An exposed protein loop is an awkward thing to bind: its backbone and charged side chains are already well served by water, and a partner has to replace whatever hydrogen bonds it displaces. The site here is such a loop, together with the neighbouring helices, on a biliverdin-producing heme oxygenase from an unclassified Qipengyuania. The binder is a nanobody. Every structure and every effect on binding described here comes from computation, not experiment.

Target sequence: MALGDGYAEFLSIQYRARVPIEAWLERSASEVTVPRQTPLIARDLAELGIDVPTDLDGFEPDDMREALGICWTLAGSSMGNRAILMQRRKRGLDQANRFLCDPAMPAAWSRLRPVLETPTDETTAHNALRGAMRTFDRFLGLARREEMQIAA

Starting nanobody: QVQLVESGGGSVQAGGSLRLSCAASGSISDFLTVGWFRQAPGKEREGVAALSLRKGSAYYADSVKGRFTVSLDNAKNTVYLQMNSLKPEDTALYYCAASSKLVLNLFDPSQYQYWGQGTQVTVSA

Here is the predicted structure of the unmutated complex.
Amino acid sequence: MALGDGYAEFLSIQYRARVPIEAWLERSASEVTVPRQTPLIARDLAELGIDVPTDLDGFEPDDMREALGICWTLAGSSMGNRAILMQRRKRGLDQANRFLCDPAMPAAWSRLRPVLETPTDETTAHNALRGAMRTFDRFLGLARREEMQIAA
Amino acid sequence: QVQLVESGGGSVQAGGSLRLSCAASGSISDFLTVGWFRQAPGKEREGVAALSLRKGSAYYADSVKGRFTVSLDNAKNTVYLQMNSLKPEDTALYYCAASSKLVLNLFDPSQYQYWGQGTQVTVSA
Repeated sequence: MALGDGYAEFLSIQYRARVPIEAWLERSASEVTVPRQTPLIARDLAELGIDVPTDLDGFEPDDMREALGICWTLAGSSMGNRAILMQRRKRGLDQANRFLCDPAMPAAWSRLRPVLETPTDETTAHNALRGAMRTFDRFLGLARREEMQIAA
Repeated sequence: QVQLVESGGGSVQAGGSLRLSCAASGSISDFLTVGWFRQAPGKEREGVAALSLRKGSAYYADSVKGRFTVSLDNAKNTVYLQMNSLKPEDTALYYCAASSKLVLNLFDPSQYQYWGQGTQVTVSA
């Protein structure tokens, strides 16, 4: 990721990926959820003078048990955010770091770990895996699409 | 130990309204979720509405959406189920339930630890 040039694109990809996911988690009848981060991303993009993306693909998991894997993937991403934050701070880049600094997502991870480490039935494990893969594939697909648009 | 007590059941004609109450003997803020379930004779207990205290959101079964509303009065430690436009098929014994643990499916009765004794709702044609 290039310093400065790639950060706004990174945030835009995060926003595109996360808005529909957060909407689905909100309407699903499950206590398995994570804090919304897209308001933080929107504020960061505004500080950078970048409009939030508006053309958002849908996100429709087949089973509410996918929420466990979806949330695991979103919460696990906080490990990458910390590394990016540390690199930016080393270079004095203190603007637009609300998403990277979010303390709520690491706290959510602490609550999810015991659930994920507890043995569960085969159907729940299967759907959790599907949710994680669906979420990862969404981020990857959006990153690939953004790269093609820049190259064109 | 927290105890849940339902009230407000009764008989009403189709199209009518009832408001059920679920009073908790302890602090309702100690729960993550409060759910309303119902059981008609010969049928399995089914979830009709749930309130996630952590998410601050209410959830409804498709069969009652737009007709039922769940709400919380923290000061009275009471959860309400407002039932409007009642139909004969809403006739059932209604239960309040609560969970202090994470609930993966809010309409799954097996995930709730605390239960009231139920209040009967009868809707005449």

Numbering is sequential along each chain, with no antibody scheme. All three CDRs approach the target loop from S28 to T33.

## Variant 1: S57R/V103T

Scoring places S57R/V103T above the starting design in predicted binding. In CDR2, S57 has no stable partner, whereas arginine reaches target E26, lying against it and hydrogen bonding to its backbone. In CDR3, threonine keeps valine's main-chain bond to target E31. The new contact suggests that arginine contributes, but the edits are not separated. Both are carried forward.

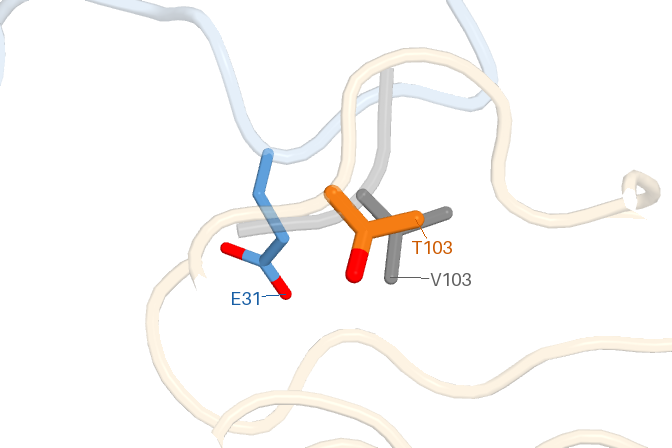
V103T beside target E31, with the old side chain gray, the new one orange and the target blue. Here and below, any dashes link polar atoms that lie close in one sampled model; some don't hold up in repeat predictions, and the text doesn't count them.

## Variant 2: R54T/L106M

R54T/L106M seems to help binding in the model. R54, in CDR2, has by now lost its initial bonds to target E31 and sits near the like charge of target R111. Threonine removes that charge and hydrogen bonds to E31. In CDR3, methionine preserves leucine's backbone bond to target A29 and extends its packing from A29 and S30 to E31.

Elsewhere, binder T103 gains a backbone hydrogen bond to target S30, while R57 loses its bond to the target E26 backbone and L104 its packing against target V32. Either edit could explain the gain, and both are kept.

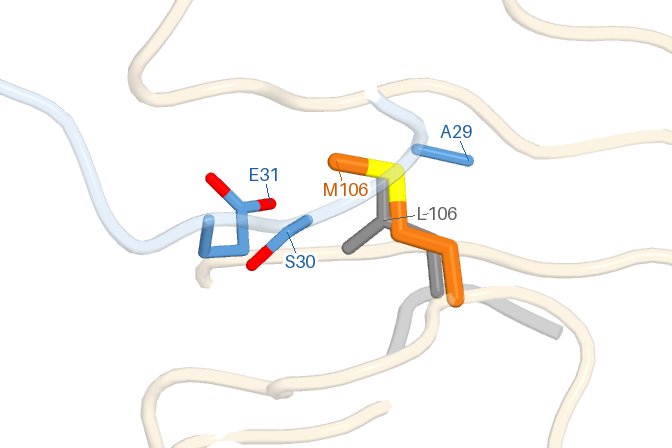
L106M with target A29, S30 and E31.

## Variant 3: S52A/T54R

The predicted effect of S52A/T54R is strongly detrimental relative to the best design so far. The CDR2 residues S52 and T54 each hydrogen bond to target E31, while alanine and arginine only graze it. Binder R57 and L104 recover their lost contacts, but that does not compensate. Small hydroxyl groups probably suit this glutamate, and both stay.

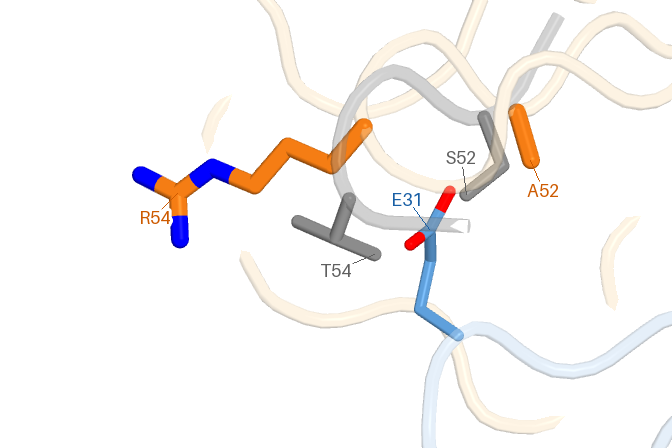
T54R and S52A around target E31.

## Variant 4: R57Y/M106Y

Should the binder carry R57Y/M106Y, its affinity is expected to fall sharply. In the best design so far, R57 forms a salt bridge with target E26 and M106 lies along the target loop. The variant cannot be placed reliably, so lost charge and excess bulk are only plausible explanations. Neither edit is kept.

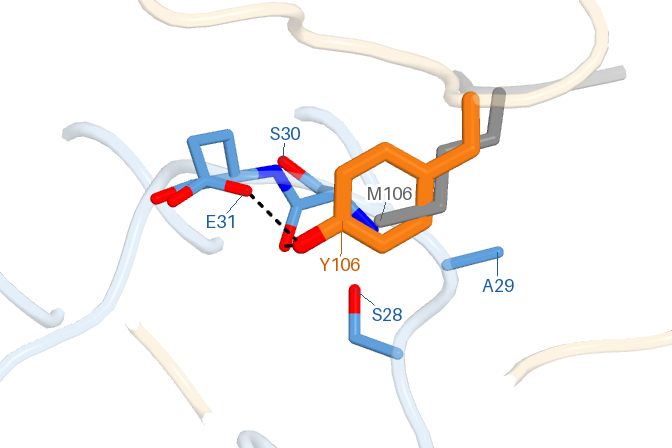
M106Y with target S28, A29, S30 and E31.

## Variant 5: K55W/T103I

K55W/T103I ranks far below the best design so far in predicted binding and is dropped. K55, in CDR2, hydrogen bonds to the backbone of target L25, S28 and S30, an arrangement that suits an ammonium group and that tryptophan could hardly reproduce. Binder T103 bonds through its main chain, which isoleucine retains. That points toward the lysine, although the edits are coupled and no dependable pose emerges.

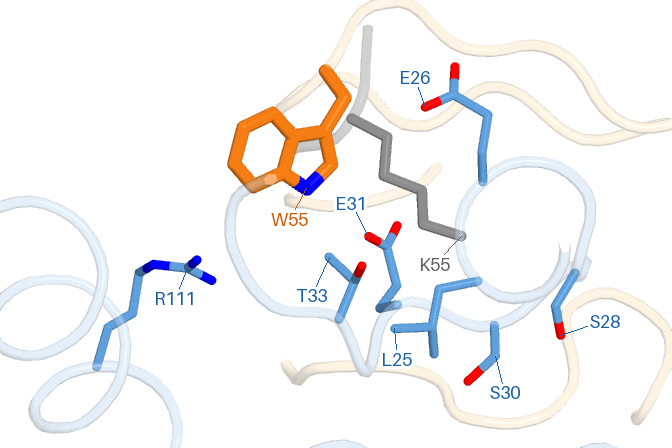
K55W laid onto the earlier design's pose, near target L25, S28, S30 and T33.

## Variant 6: R57Q/Y59E

In the model, R57Q/Y59E seems to hurt binding badly and is set aside. Y59, in CDR2, covers target R27, S28 and A29 and hydrogen bonds to the E26 backbone. The new geometry is uncertain, but the pair removes that ring, gives up the salt bridge from binder R57 and probably brings an acid near target E26.

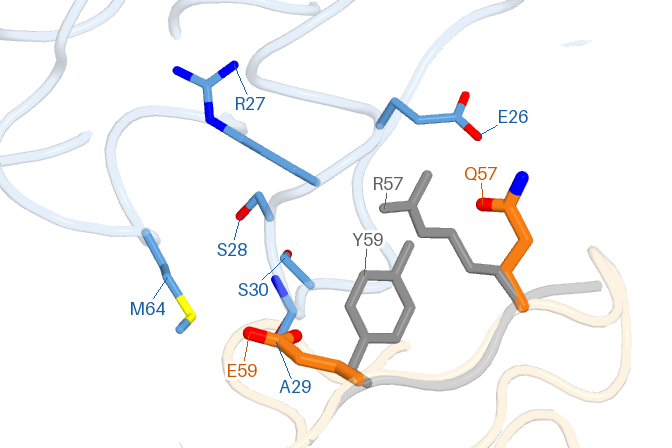
Y59E and R57Q laid onto the earlier design's pose, near target E26, R27, S28 and A29.

## Variant 7: T54R/T103F

The computed effect of T54R/T103F is severely unfavorable, and both threonines stay. They bond to the target loop, T54 at E31 and T103 at S30 and E31. Arginine may restore repulsion with target R111, and phenylalanine may crowd the loop, but there is no trustworthy pose to confirm either.

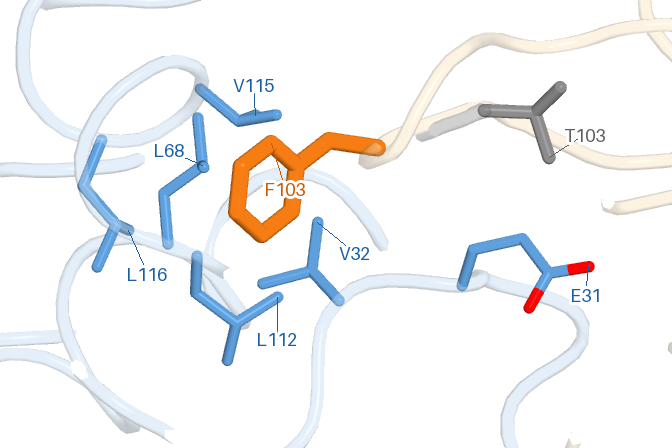
T103F overlaid on the earlier design's pose, with target E31, V32, L68, L112, V115 and L116.

## Variant 8: R57K/Y59D

With R57K/Y59D, predicted affinity drops steeply, and the pair is discarded. The new contacts are unresolved. Lysine could in principle keep the salt bridge to target E26, but aspartate cannot cover target R27 to A29 as tyrosine does. Together with variant 6, this suggests that the ring matters, though neither variant isolates it.

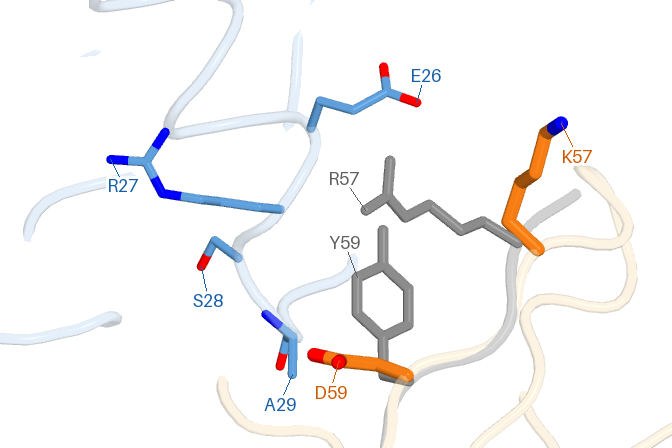
Y59D and R57K overlaid on the earlier design's pose, with target E26 to A29.

## Variant 9: T54D

Scoring puts T54D below the best design so far in predicted binding. Aspartate gains a salt bridge to target R111, and binder R57 regains its bond to the target E26 backbone. However, threonine's hydrogen bond to target E31 gives way to two neighbouring negative charges. Position 54 lies near both an acid and a base, so either charge meets a repulsive partner. That probably favors the neutral threonine, which stays.

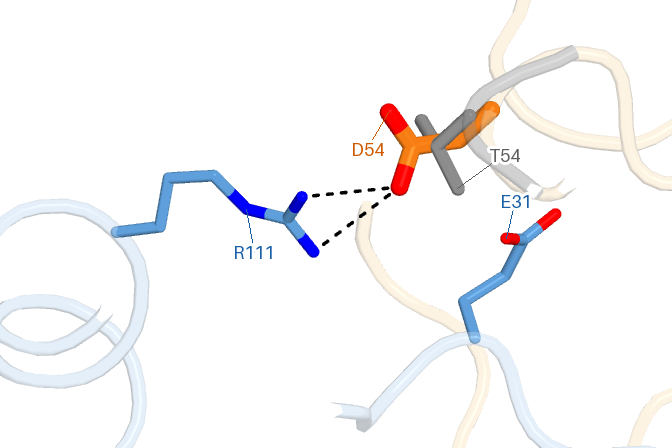
T54D with target E31 and R111.

## Variant 10: K55R/M106V

K55R/M106V appears very damaging to modelled binding and is not adopted. Arginine keeps the charge, but its flat guanidinium may not fit the target backbone groups that surround lysine's tip. Valine is shorter than methionine and may lose packing along target A29 to E31. With the binder's placement uncertain, both readings are tentative.

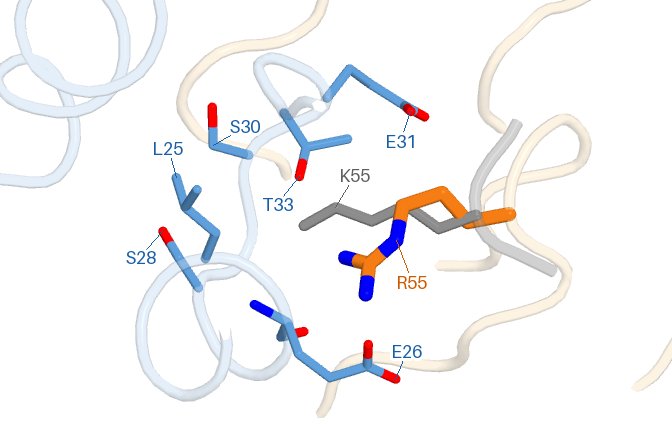
K55R laid onto the earlier design's pose, near target L25, S28, S30 and T33.

## Variant 11: L32G/S52Y

L32G/S52Y has a large adverse effect on predicted binding and is left behind. Binder L32, in CDR1, only brushes target E31, while S52 hydrogen bonds to it. No convincing complex emerges. Tyrosine may be too large for serine's place, and glycine may loosen CDR1.

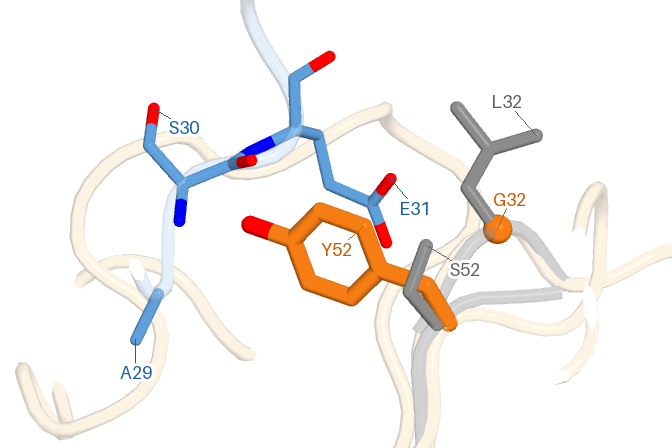
S52Y and L32G laid onto the earlier design's pose, with target A29, S30 and E31.

## Variant 12: M106P

If the binder carries M106P, its computed affinity falls a long way, so methionine stays. M106 pairs its backbone with that of target A29. Proline has no amide hydrogen and restricts the main chain, so it could disrupt this pairing as well as the side-chain packing. The loss belongs to this one edit, but without a reliable pose the mechanism is inferred.

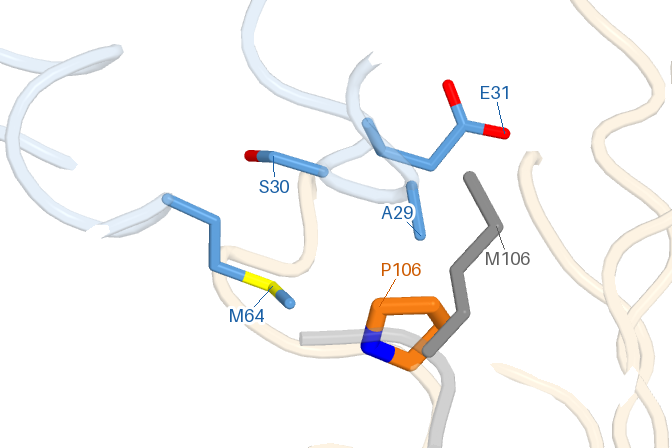
M106P with target A29, S30, E31 and M64.

## Variant 13: T33R/Y59R

The prediction places T33R/Y59R far below the best design so far, and neither edit is retained. Binder T33, in CDR1, touches and hydrogen bonds to target E31, while Y59 covers target R27 to A29. Where the arginines would sit is unclear. Positive charge near the target's glutamates apparently cannot replace the fit of the original pair.

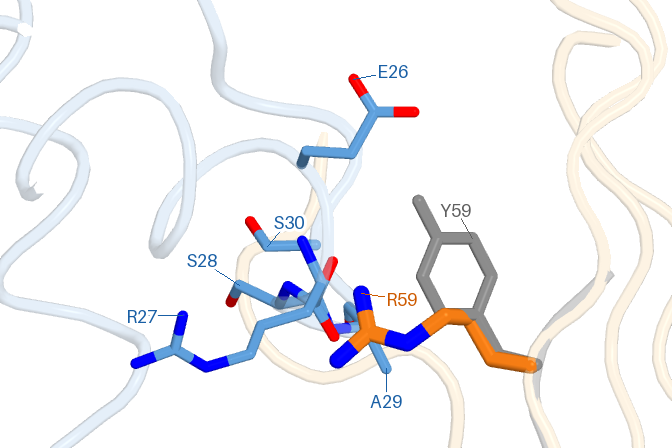
Y59R overlaid on the earlier design's pose, with target E26 to S30.

## Variant 14: L102F/F107M

The CDR3 pair L102F/F107M seems to weaken modelled binding and is dropped. Phenylalanine at 102 meets the same target residues as leucine, E31 and V115, while methionine at 107 loses the ring's contact with target A29. That loss is the more visible explanation, though extra bulk at 102 could contribute.

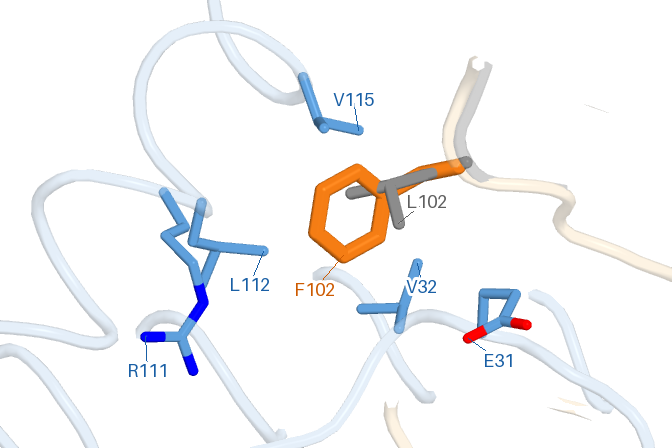
L102F with target E31, V32, R111, L112 and V115.

## Variant 15: T103S

The predicted effect of T103S is about neutral. Serine keeps the backbone bonds to target S30 and E31 and adds some packing against E31. Threonine's methyl group therefore seems dispensable, as might be expected of a position that works through its main chain. With no clear gain, T103 remains.

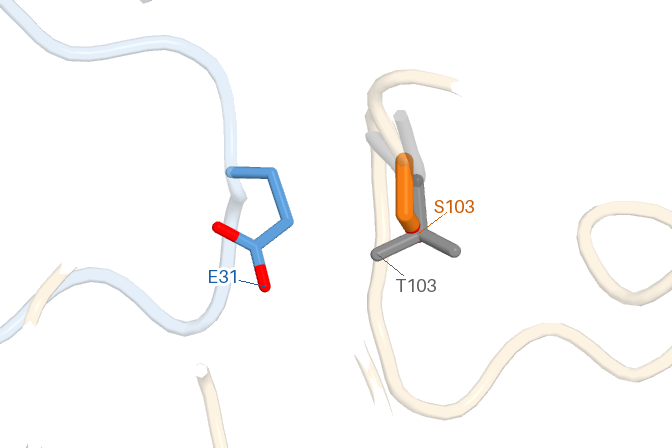
T103S beside target E31.

## Variant 16: L104I

With L104I in CDR3, affinity is predicted to rise, and the edit is kept. Both isomers make a backbone hydrogen bond to target S30 and rest against target R65 and L68, and binder T103 actually loses its bond to S30. The contacts do not explain the gain, although isoleucine's branching might improve the local fit.

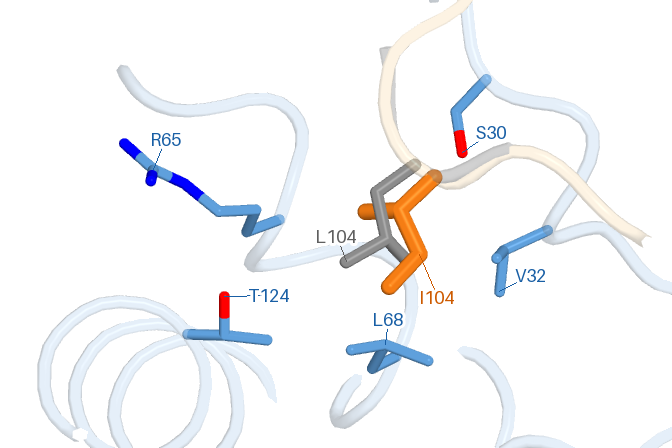
L104I with target S30, V32, R65, L68 and T124.

## What the predictions favor

The best design overall carries R54T/S57R/V103T/L104I/L106M. Its predicted binding is far better than that of the start, and its interface is modelled with moderate confidence.

Final sequence: QVQLVESGGGSVQAGGSLRLSCAASGSISDFLTVGWFRQAPGKEREGVAALSLTKGRAYYADSVKGRFTVSLDNAKNTVYLQMNSLKPEDTALYYCAASSKLTINMFDPSQYQYWGQGTQVTVSA

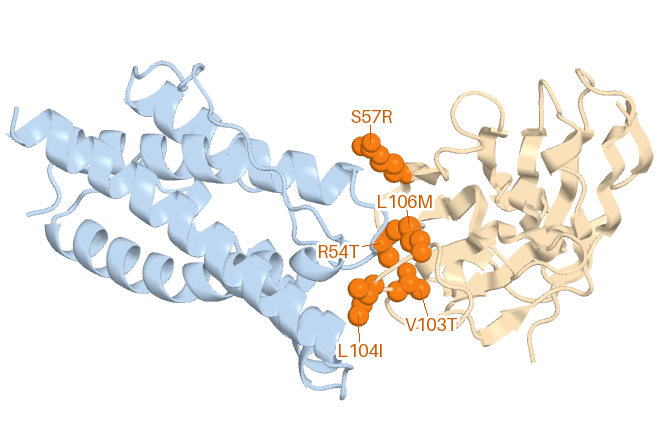
The final complex, with the target pale blue, the binder pale orange and the side chains that differ from the start as orange spheres.

The predictions favor a binder that surrounds target E31 with small, neutral hydroxyl side chains, here T33, S52 and T54. Along the rest of CDR2, they favor lysine at 55 to engage the target backbone, arginine at 57 to pair with target E26, and tyrosine at 59 to cover target R27 to A29. Most of these preferences rest on paired edits.

In CDR3, positions 103, 104 and 106 hold the target loop through their backbones. Threonine or serine suits 103, isoleucine is preferred to leucine at 104, and L102, M106 and F107 supply hydrophobic packing. The clearest things to avoid are aspartate at 54 and proline at 106. The paired edits also argue against arginine at 54, bulky replacements around target E31, and giving up the binder's K55 or Y59.